Scientist: The target is the NADH:ubiquinone oxidoreductase 30kDa subunit domain-containing protein from Eubacteriales: MEPINEIIPIEMDQFLSTVIQFKMDKMRLVQICASRLPAQYELSYCFARELDMWTLRLVVDEDTPVPSITQMYPCAFLQENETAELFGVKIQNIEHDYNSRLYRIDRETPFKEKG

The starting binder is: GLSKEEEKAREIFRELKEKYPEGEEAKEALRSGNNKVFKALMEVAKVIVSKLIPGLDVDDPKNASIVAGAVLKVLDLWDEADTPLEILELIKKQ

This is the structural model for those sequences.
């Protein structure tokens, strides 16, 4: 049997539910890529499990915010920041892991030995 | 007393638990692409998030990823709770 390698065009209203499904299925995030289209962005989220790959492909107008997936895939934060910086796409996060200022750090050891 | 939003979330969660008594059944419904189940879980998660992060606008689409993260917590705690407020209390104990 040959490995799966599929591109799945997806609409914004199914995006987060599909990422949750991939997380429940133990898929790993491989890469986030962006392409500039006329007045739009094409975002590709590449996931893998074993030898199989699925790429979620989301096309948004250039001023449409895209939700971050870092709540499901914390490792995405670097690639999301790079994508936003390089292309100007608006990726929305409430907690930015590289800022390290919310819930977990403040609750565990907020002011010991660090300041 | 419960707010109007809390009463609705409790009713939604009760209906989900009737249909999917075990957490693995709820997860399987999501795996099969049941978008009604996902939307119902998002509504339950909004109430939980609104209590965890007062002042966050849970209905604003830019906060949808935070709410979606809480859906994973609801699924993880499914077998240990019967109401959204019980899930909230379990999250706070972590």
């Amino acid at each position: 049997m040959e490995p799966i390698n599929e591109i799945i065009p997806i609409e914004m209203d199914q995006f987060l539910s599909t990422v949750i499904q991939f997380k429940m299925d133990k898929m790993r995030l491989v890469q986030i890529c962006a392409s500039r289209l006329p007045a739009q962005y094409e975002l590709s989220y590449c996931f893998a499990r074993e030898l199989d790959m699925w790429t979620l492909r989301l096309v948004v107008d250039e001023d449409t915010p895209v939700p971050s997936i870092t709540q499901m895939y914390p490792c995405a934060f670097l690639q999301e920041n790079e994508t936003a910086e390089l292309f100007g796409v608006k990726i929305q996060n409430i907690e930015h892991d590289y800022n390290s200022r919310l819930y977990r750090i403040d609750r565990e050891t907020p002011f010991k030995e660090k300041g | 007393g419960l707010s109007k939003e809390e009463e609705k979330a409790r009713e939604i969660f009760r209906e989900l638990k009737e249909k999917y008594p075990e957490g693995e059944e709820a997860k399987e419904a999501l795996r099969s692409g049941n978008n009604k189940v996902f939307k119902a879980l998002m509504e339950v998660a909004k109430v939980i998030v609104s209590k965890l992060i007062p002042g966050l606008d849970v209905d604003d689409p830019k906060n949808a990823s935070i709410v979606a993260g809480a859906v994973l917590k609801v699924l993880d705690l499914w077998d240990e709770a019967d109401t959204p407020l019980e899930i909230l209390e379990l999250i706070k104990k972590q």

Colleague: All structures and binding outcomes here are predictions from modelled complexes, not measurements.

Scientist: The first mutant combines Lys27Glu, Ala64Arg and Ser65Asp. Binder Lys27 rests against target Met24, while Ala64 and Ser65 graze target Leu16. Is it a poorer binder?

Colleague: Yes, far poorer by prediction, so the start remains our working design. No reliable complex emerges. Charges beside the greasy Leu16 may be costly.

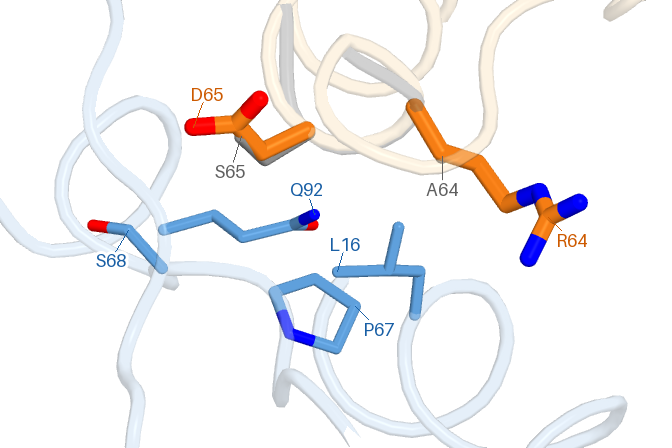
Ser65Asp and Ala64Arg near target Leu16, Pro67, Ser68 and Gln92, with old side chains gray, new ones orange and target residues blue. Only one of the repeated predictions is pictured each time, with dashes for its possible hydrogen bonds; only those that persist from model to model count as bonds in the text.

Scientist: Rate Arg31Asn, Asn63Val and Ile66Trp. Arg31 forms a salt bridge with target Asp25; Ile66 contacts target Ile94, which Asn63 only brushes.

Colleague: Harmful, the model suggests, so we drop them. The binder shifts, and Trp66 reaches target Gln71, Leu102, Ile105 and Asp106 as well. Those contacts may not repay the bridge, which the short, neutral Asn31 cannot make.

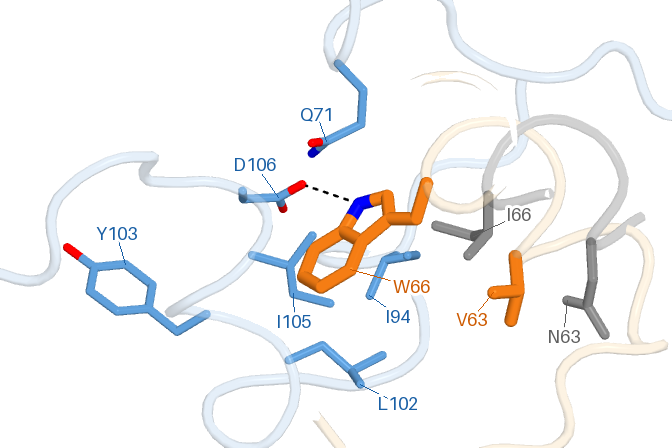
Ile66Trp and Asn63Val with target Gln71, Ile94, Leu102 and Ile105.

Scientist: I need something at least as good as the working design. Do Leu52His, Leu72Phe and Leu75Gly clear that bar? Leu72 lies against target Met72, Leu75 skims target Met24, and Leu52 has no steady partner.

Colleague: No, the mutant is predicted to fall short, and its placement is uncertain. Glycine could destabilize the binder's fourth helix, which faces the target.

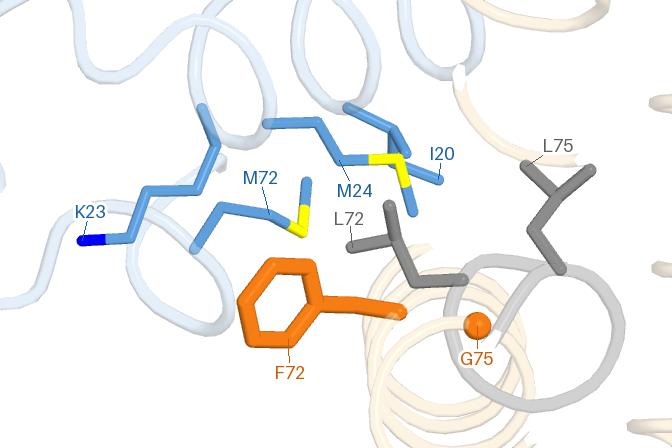
Leu72Phe and Leu75Gly near target Ile20, Lys23, Met24 and Met72.

Scientist: Do Leu52Ile, Ala68Asp and Gln94Pro tighten or loosen the modelled complex? Only Ala68 has a steady contact, with target Leu16.

Colleague: They loosen it greatly, leaving no trustworthy pose. I suspect Asp68, since burying a carboxylate against leucine strips away its water without supplying a partner.

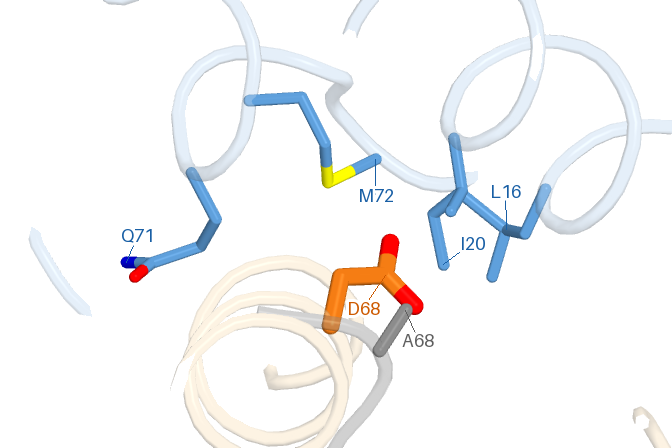
Ala68Asp laid onto the earlier pose, near target Leu16, Ile20 and Met72.

Scientist: Tell me whether Phe38Ile, Ser65Gly and Leu72Phe affect binding. Phe38 covers target Leu16, Ser17 and Ile20; Ser65 lightly touches target Leu16 and Pro67, and Leu72 meets target Met72.

Colleague: They seem to: predicted binding weakens. In a shifted pose, Phe72 adds target Ile20, Lys23 and Met24, but Ile38 keeps only Ser17. Losing the broad ring at 38 may outweigh that gain.

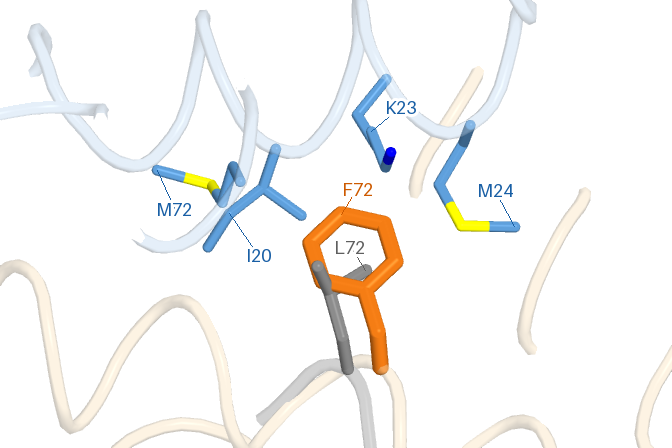
Leu72Phe with target Ile20, Lys23, Met24 and Met72.

Scientist: Is a mutant with Glu18Lys, Phe38Pro and Ile53Arg a poorer binder? Of these, only Phe38 holds the target, around Ile20.

Colleague: Yes, it is expected to be poorer, with no dependable pose. Proline removes the ring and probably disturbs the binder's third helix.

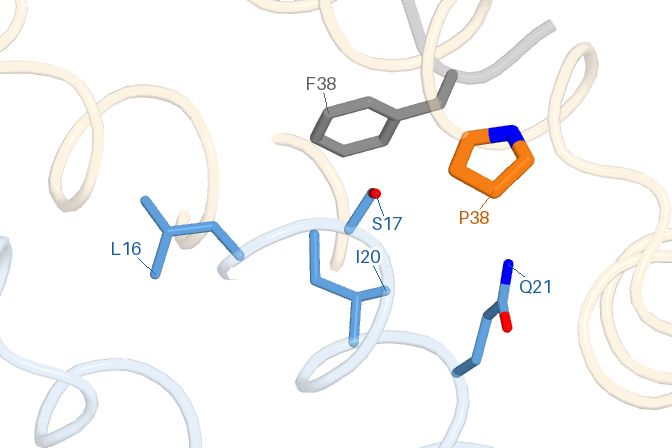
Phe38Pro near target Leu16, Ser17, Ile20 and Gln21.

Scientist: How do you rate Arg31Lys, Ala68Tyr and Gly69Ser? Arg31 pairs with target Asp25, Ala68 sits on target Leu16, and Gly69 grazes target Gln71 and Met72.

Colleague: Very harmful, by prediction, and the binder finds no clear seat. Lysine preserves the charge, so crowding by tyrosine where the helix lies close to the target seems the likelier cause.

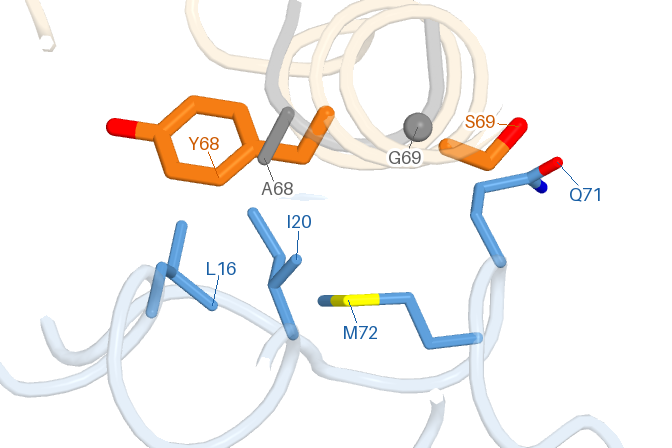
Ala68Tyr and Gly69Ser near target Leu16, Ile20, Gln71 and Met72.

Scientist: Do Phe38His, Leu56Ile and Ala68Leu at least match the working design? Phe38 and Ala68 share target Leu16; Leu56 has no regular contact.

Colleague: No, they fall far short in the model, which cannot settle on a complex. Even a hydrophobic residue may be too large at 68, though the more polar His38 could also hurt.

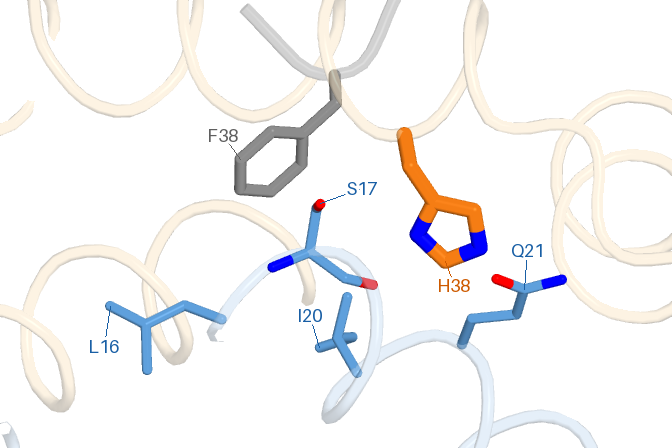
Phe38His near target Leu16, Ser17, Ile20 and Gln21.

Scientist: Do Phe38Trp, Ile53Arg and Val71Leu tighten or loosen things? Phe38 and Val71 both press on target Ile20, and Ile53 has no steady partner.

Colleague: They tighten the modelled complex, and this becomes the working design. Trp38 covers target Ser17 and Ile20, Leu71 keeps Ile20, and Arg53 just reaches target Glu95. Binder Arg31 and Asn63 gain hydrogen bonds to the target's Met24 backbone and Asn93, respectively. Fuller hydrophobic packing and charge attraction may both contribute.

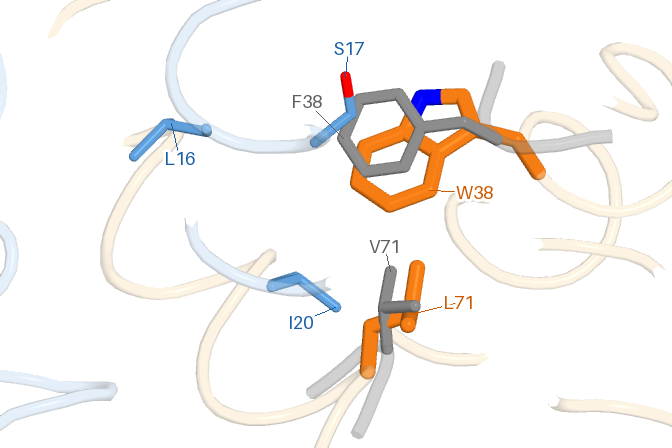
Phe38Trp and Val71Leu with target Leu16, Ser17 and Ile20.

Scientist: Do Glu7Arg, Glu11Lys and Ile48Gln affect binding? None of the old residues touches the target steadily.

Colleague: They seem to: predicted binding improves, so we carry all three forward. The new residues make no steady contact either, yet Trp38 gains target Gln21, and Ala68 gains target Ile20 and Met72. The target is acidic overall, so a more positive binder may suit it, but direct contacts don't explain this.

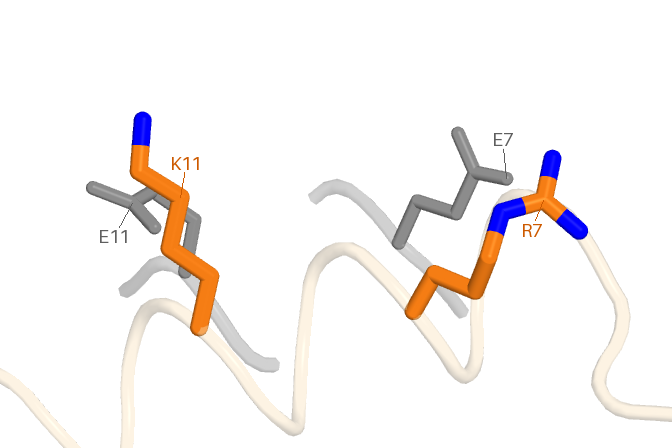
Glu7Arg and Glu11Lys, with no target residue close enough to draw.

Scientist: Is the mutant with Leu30Ala, Arg31Glu and Ile66Val poorer? Leu30 leans on target Met24, Arg31 bridges to target Asp25, and Ile66 now meets target Asn93.

Colleague: Yes, much poorer in the prediction, with no credible pose. Glu31 would repel Asp25, and the other two changes trim away packing surface.

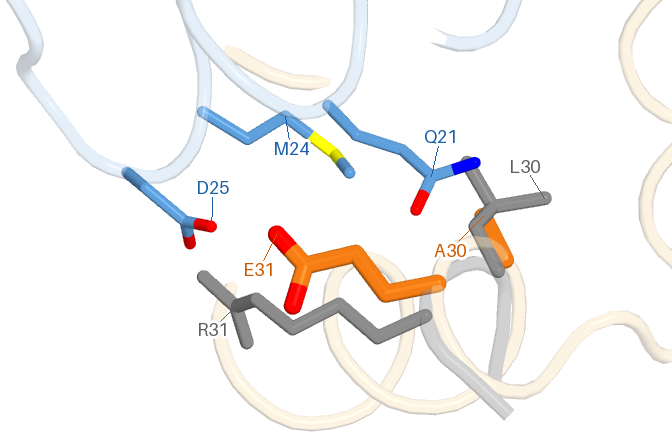
Arg31Glu and Leu30Ala laid onto the earlier pose, near target Gln21, Met24 and Asp25.

Scientist: Rate Lys27Ile, Trp38Asn and Leu72Phe. On the target, Lys27 touches Met24; Trp38 spans Ser17, Ile20 and Gln21; and Leu72 contacts Ile20, Lys23 and Met72.

Colleague: Most likely very harmful to modelled binding. Ile27 keeps Met24 and Phe72 adds it, but Asn38 hardly reaches Ser17, and binder Leu30 loses Met24. A small polar residue probably cannot replace the ring over Ile20.

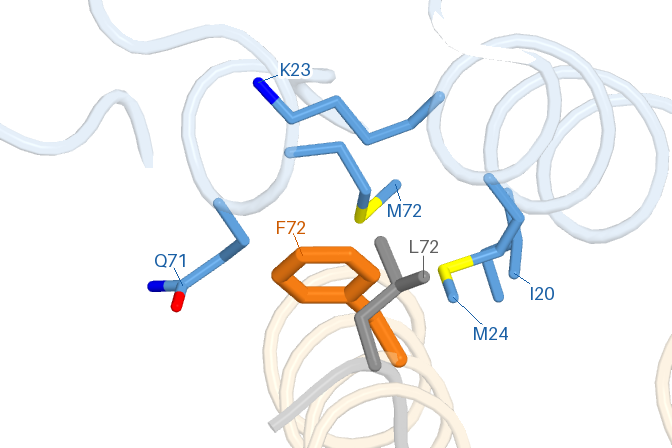
Leu72Phe with target Ile20, Lys23, Met24, Gln71 and Met72.

Scientist: Do Lys11Glu, Ser32Ala and Trp38Phe clear the working design's bar? Only Trp38 makes steady contact, with target Ser17, Ile20 and Gln21.

Colleague: No, they are predicted to miss it widely. Phe38 holds Ser17 and Ile20 but not Gln21. That modest loss hardly explains the drop, so the restored negative charge at 11 may matter too.

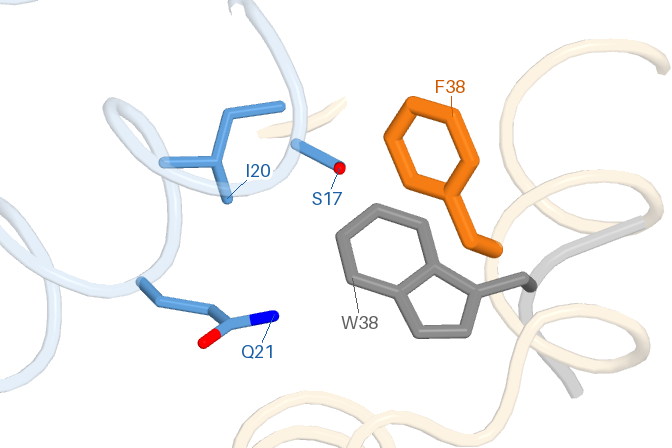
Trp38Phe with target Ser17, Ile20 and Gln21.

Scientist: Do Arg31His, Gly69Glu and Leu71Met tighten or loosen the complex? Arg31 pairs with target Asp25, Gly69 skims target Gln71 and Met72, and Leu71 now only brushes target Ile20.

Colleague: They loosen the computed complex severely, and its arrangement becomes uncertain. Mostly neutral histidine is a poor salt-bridge partner, and Glu69 may crowd a close approach.

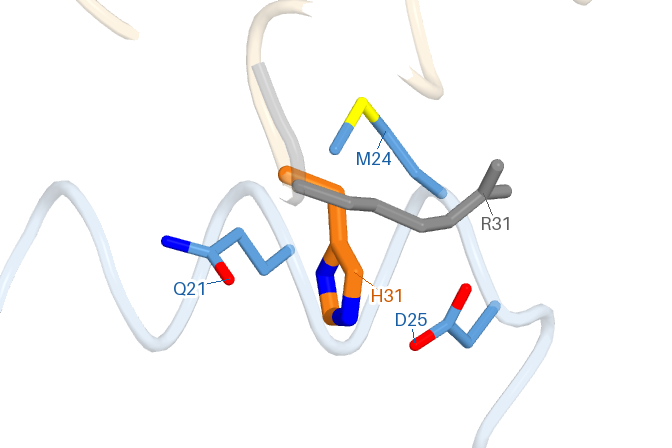
Arg31His laid onto the earlier pose, near target Gln21, Met24 and Asp25.

Scientist: Tell me whether Lys62Met, Ala64Met and Ala68Asn matter. Lys62's backbone hydrogen-bonds to target Asn93, Ala64 grazes target Leu16, and Ala68 nestles against target Ile20 and Met72.

Colleague: They seem to: predicted binding weakens sharply, without a convincing pose. Every replacement of Ala68 so far accompanies a large loss, suggesting little room there, although none is tested alone.

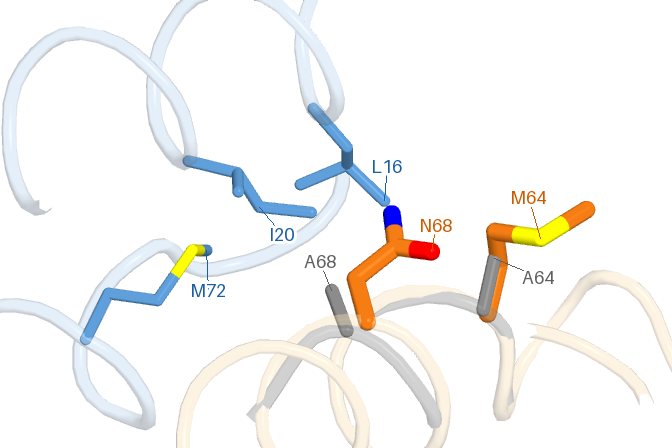
Ala68Asn and Ala64Met laid onto the earlier pose, near target Leu16, Ile20 and Met72.

Scientist: Do Arg53Ile, Leu71Tyr and Leu72Val make a poorer binder? Arg53 now forms a salt bridge with target Glu95. Leu71 skims target Ile20, while Leu72 contacts it along with target Lys23 and Met72.

Colleague: Yes, a far poorer one is predicted. Ile53 loses the bridge. Tyr71 and Val72 both meet Ile20, but binder Leu30, Trp38 and Ser65 each lose a contact. The missing charge pair and altered packing could both be responsible.

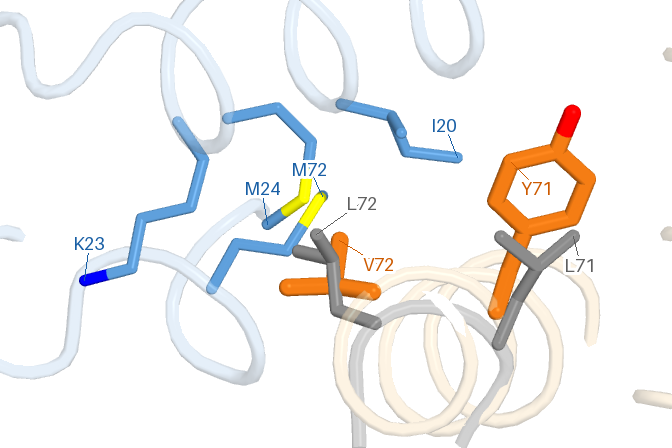
Leu72Val and Leu71Tyr with target Ile20, Lys23, Met24 and Met72.

Scientist: Rate Lys62His, Gly69Ala and Leu72Val. Lys62 bonds to target Asn93 through its backbone, Gly69 brushes target Gln71, and Leu72 lies on target Ile20, Lys23 and Met72.

Colleague: Harmful, according to the model. His62 keeps that bond and adds one to target Gln92, Ala69 settles against Gln71, and Val72 retains leucine's partners. The contacts don't account for the loss, though valine is less comfortable in helices.

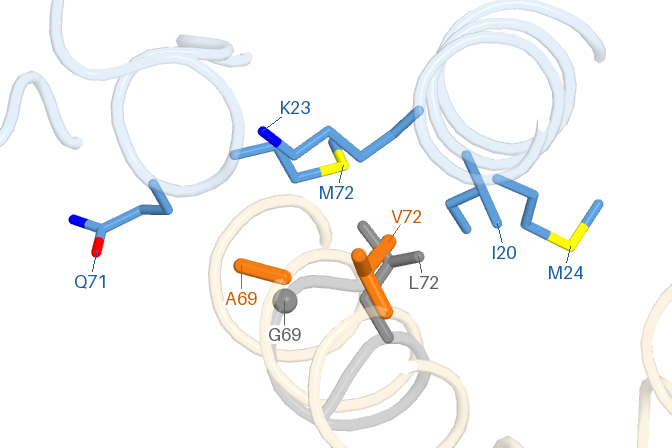
Leu72Val and Gly69Ala with target Ile20, Lys23, Gln71 and Met72.

Scientist: Do Ser32Lys, Leu56Phe and Ile91Leu at least equal the working design? None of these positions has a steady target contact.

Colleague: Yes, they are predicted to surpass it, and we keep them. Their effect looks indirect, perhaps through charge or internal packing. Leu30 trades target Met24 for a backbone hydrogen bond to target Gln21, Ala68 trades target Ile20 for Leu16, Ile66 gains target Glu95, and Trp38 loses Gln21.

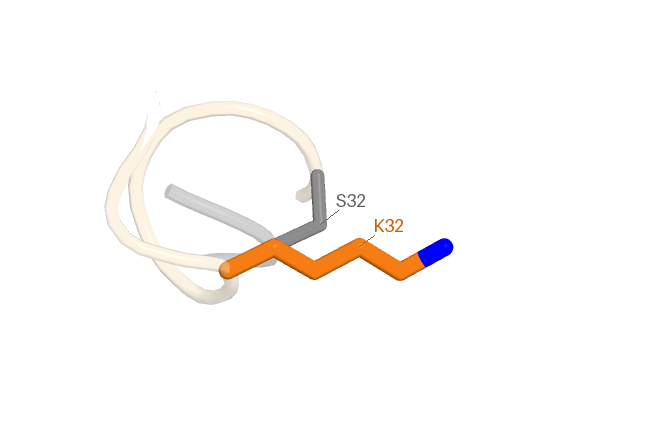
Ser32Lys, with no target residue close enough to draw.

Scientist: Which design is best overall?

Colleague: That last one, predicted to bind far better than the start, with a confidently modelled interface. It carries Glu7Arg, Glu11Lys, Ser32Lys, Phe38Trp, Ile48Gln, Ile53Arg, Leu56Phe, Val71Leu and Ile91Leu: GLSKEERKARKIFRELKEKYPEGEEAKEALRKGNNKVWKALMEVAKVQVSKLRPGFDVDDPKNASIVAGALLKVLDLWDEADTPLEILELLKKQ

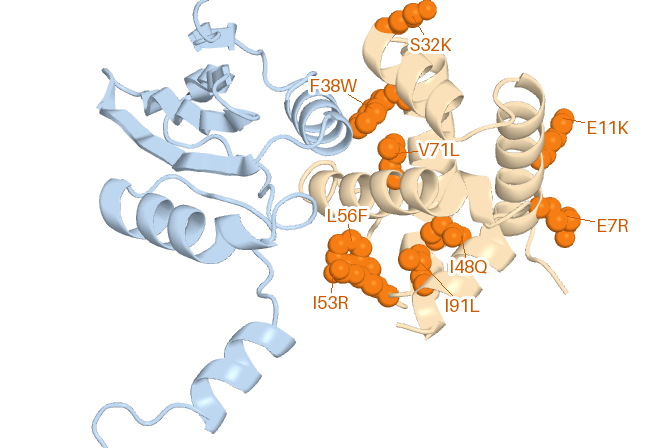
The final complex, with the target pale blue, the binder pale orange and side chains that differ from the start as orange spheres.

Scientist: What does this target want from a binder?

Colleague: The predictions favor a large aromatic at 38, preferably tryptophan, over target Ser17 and Ile20, a small alanine at 68 against target Leu16, and leucine at 72 against target Lys23 and Met72. Arginines at 31 and 53 pair with target Asp25 and Glu95. Binder Lys27 and Leu30 hold target Met24 and Gln21, while Lys62, Asn63, Ser65 and Ile66 engage the target's loops around Pro67 and Asn93. Positive charge away from the interface may also help.

They disfavor bulk or polarity at 68, small or polar residues at 38, losing either arginine, and new acidic residues facing the target. Since the changes always come in threes, each of these preferences is an inference.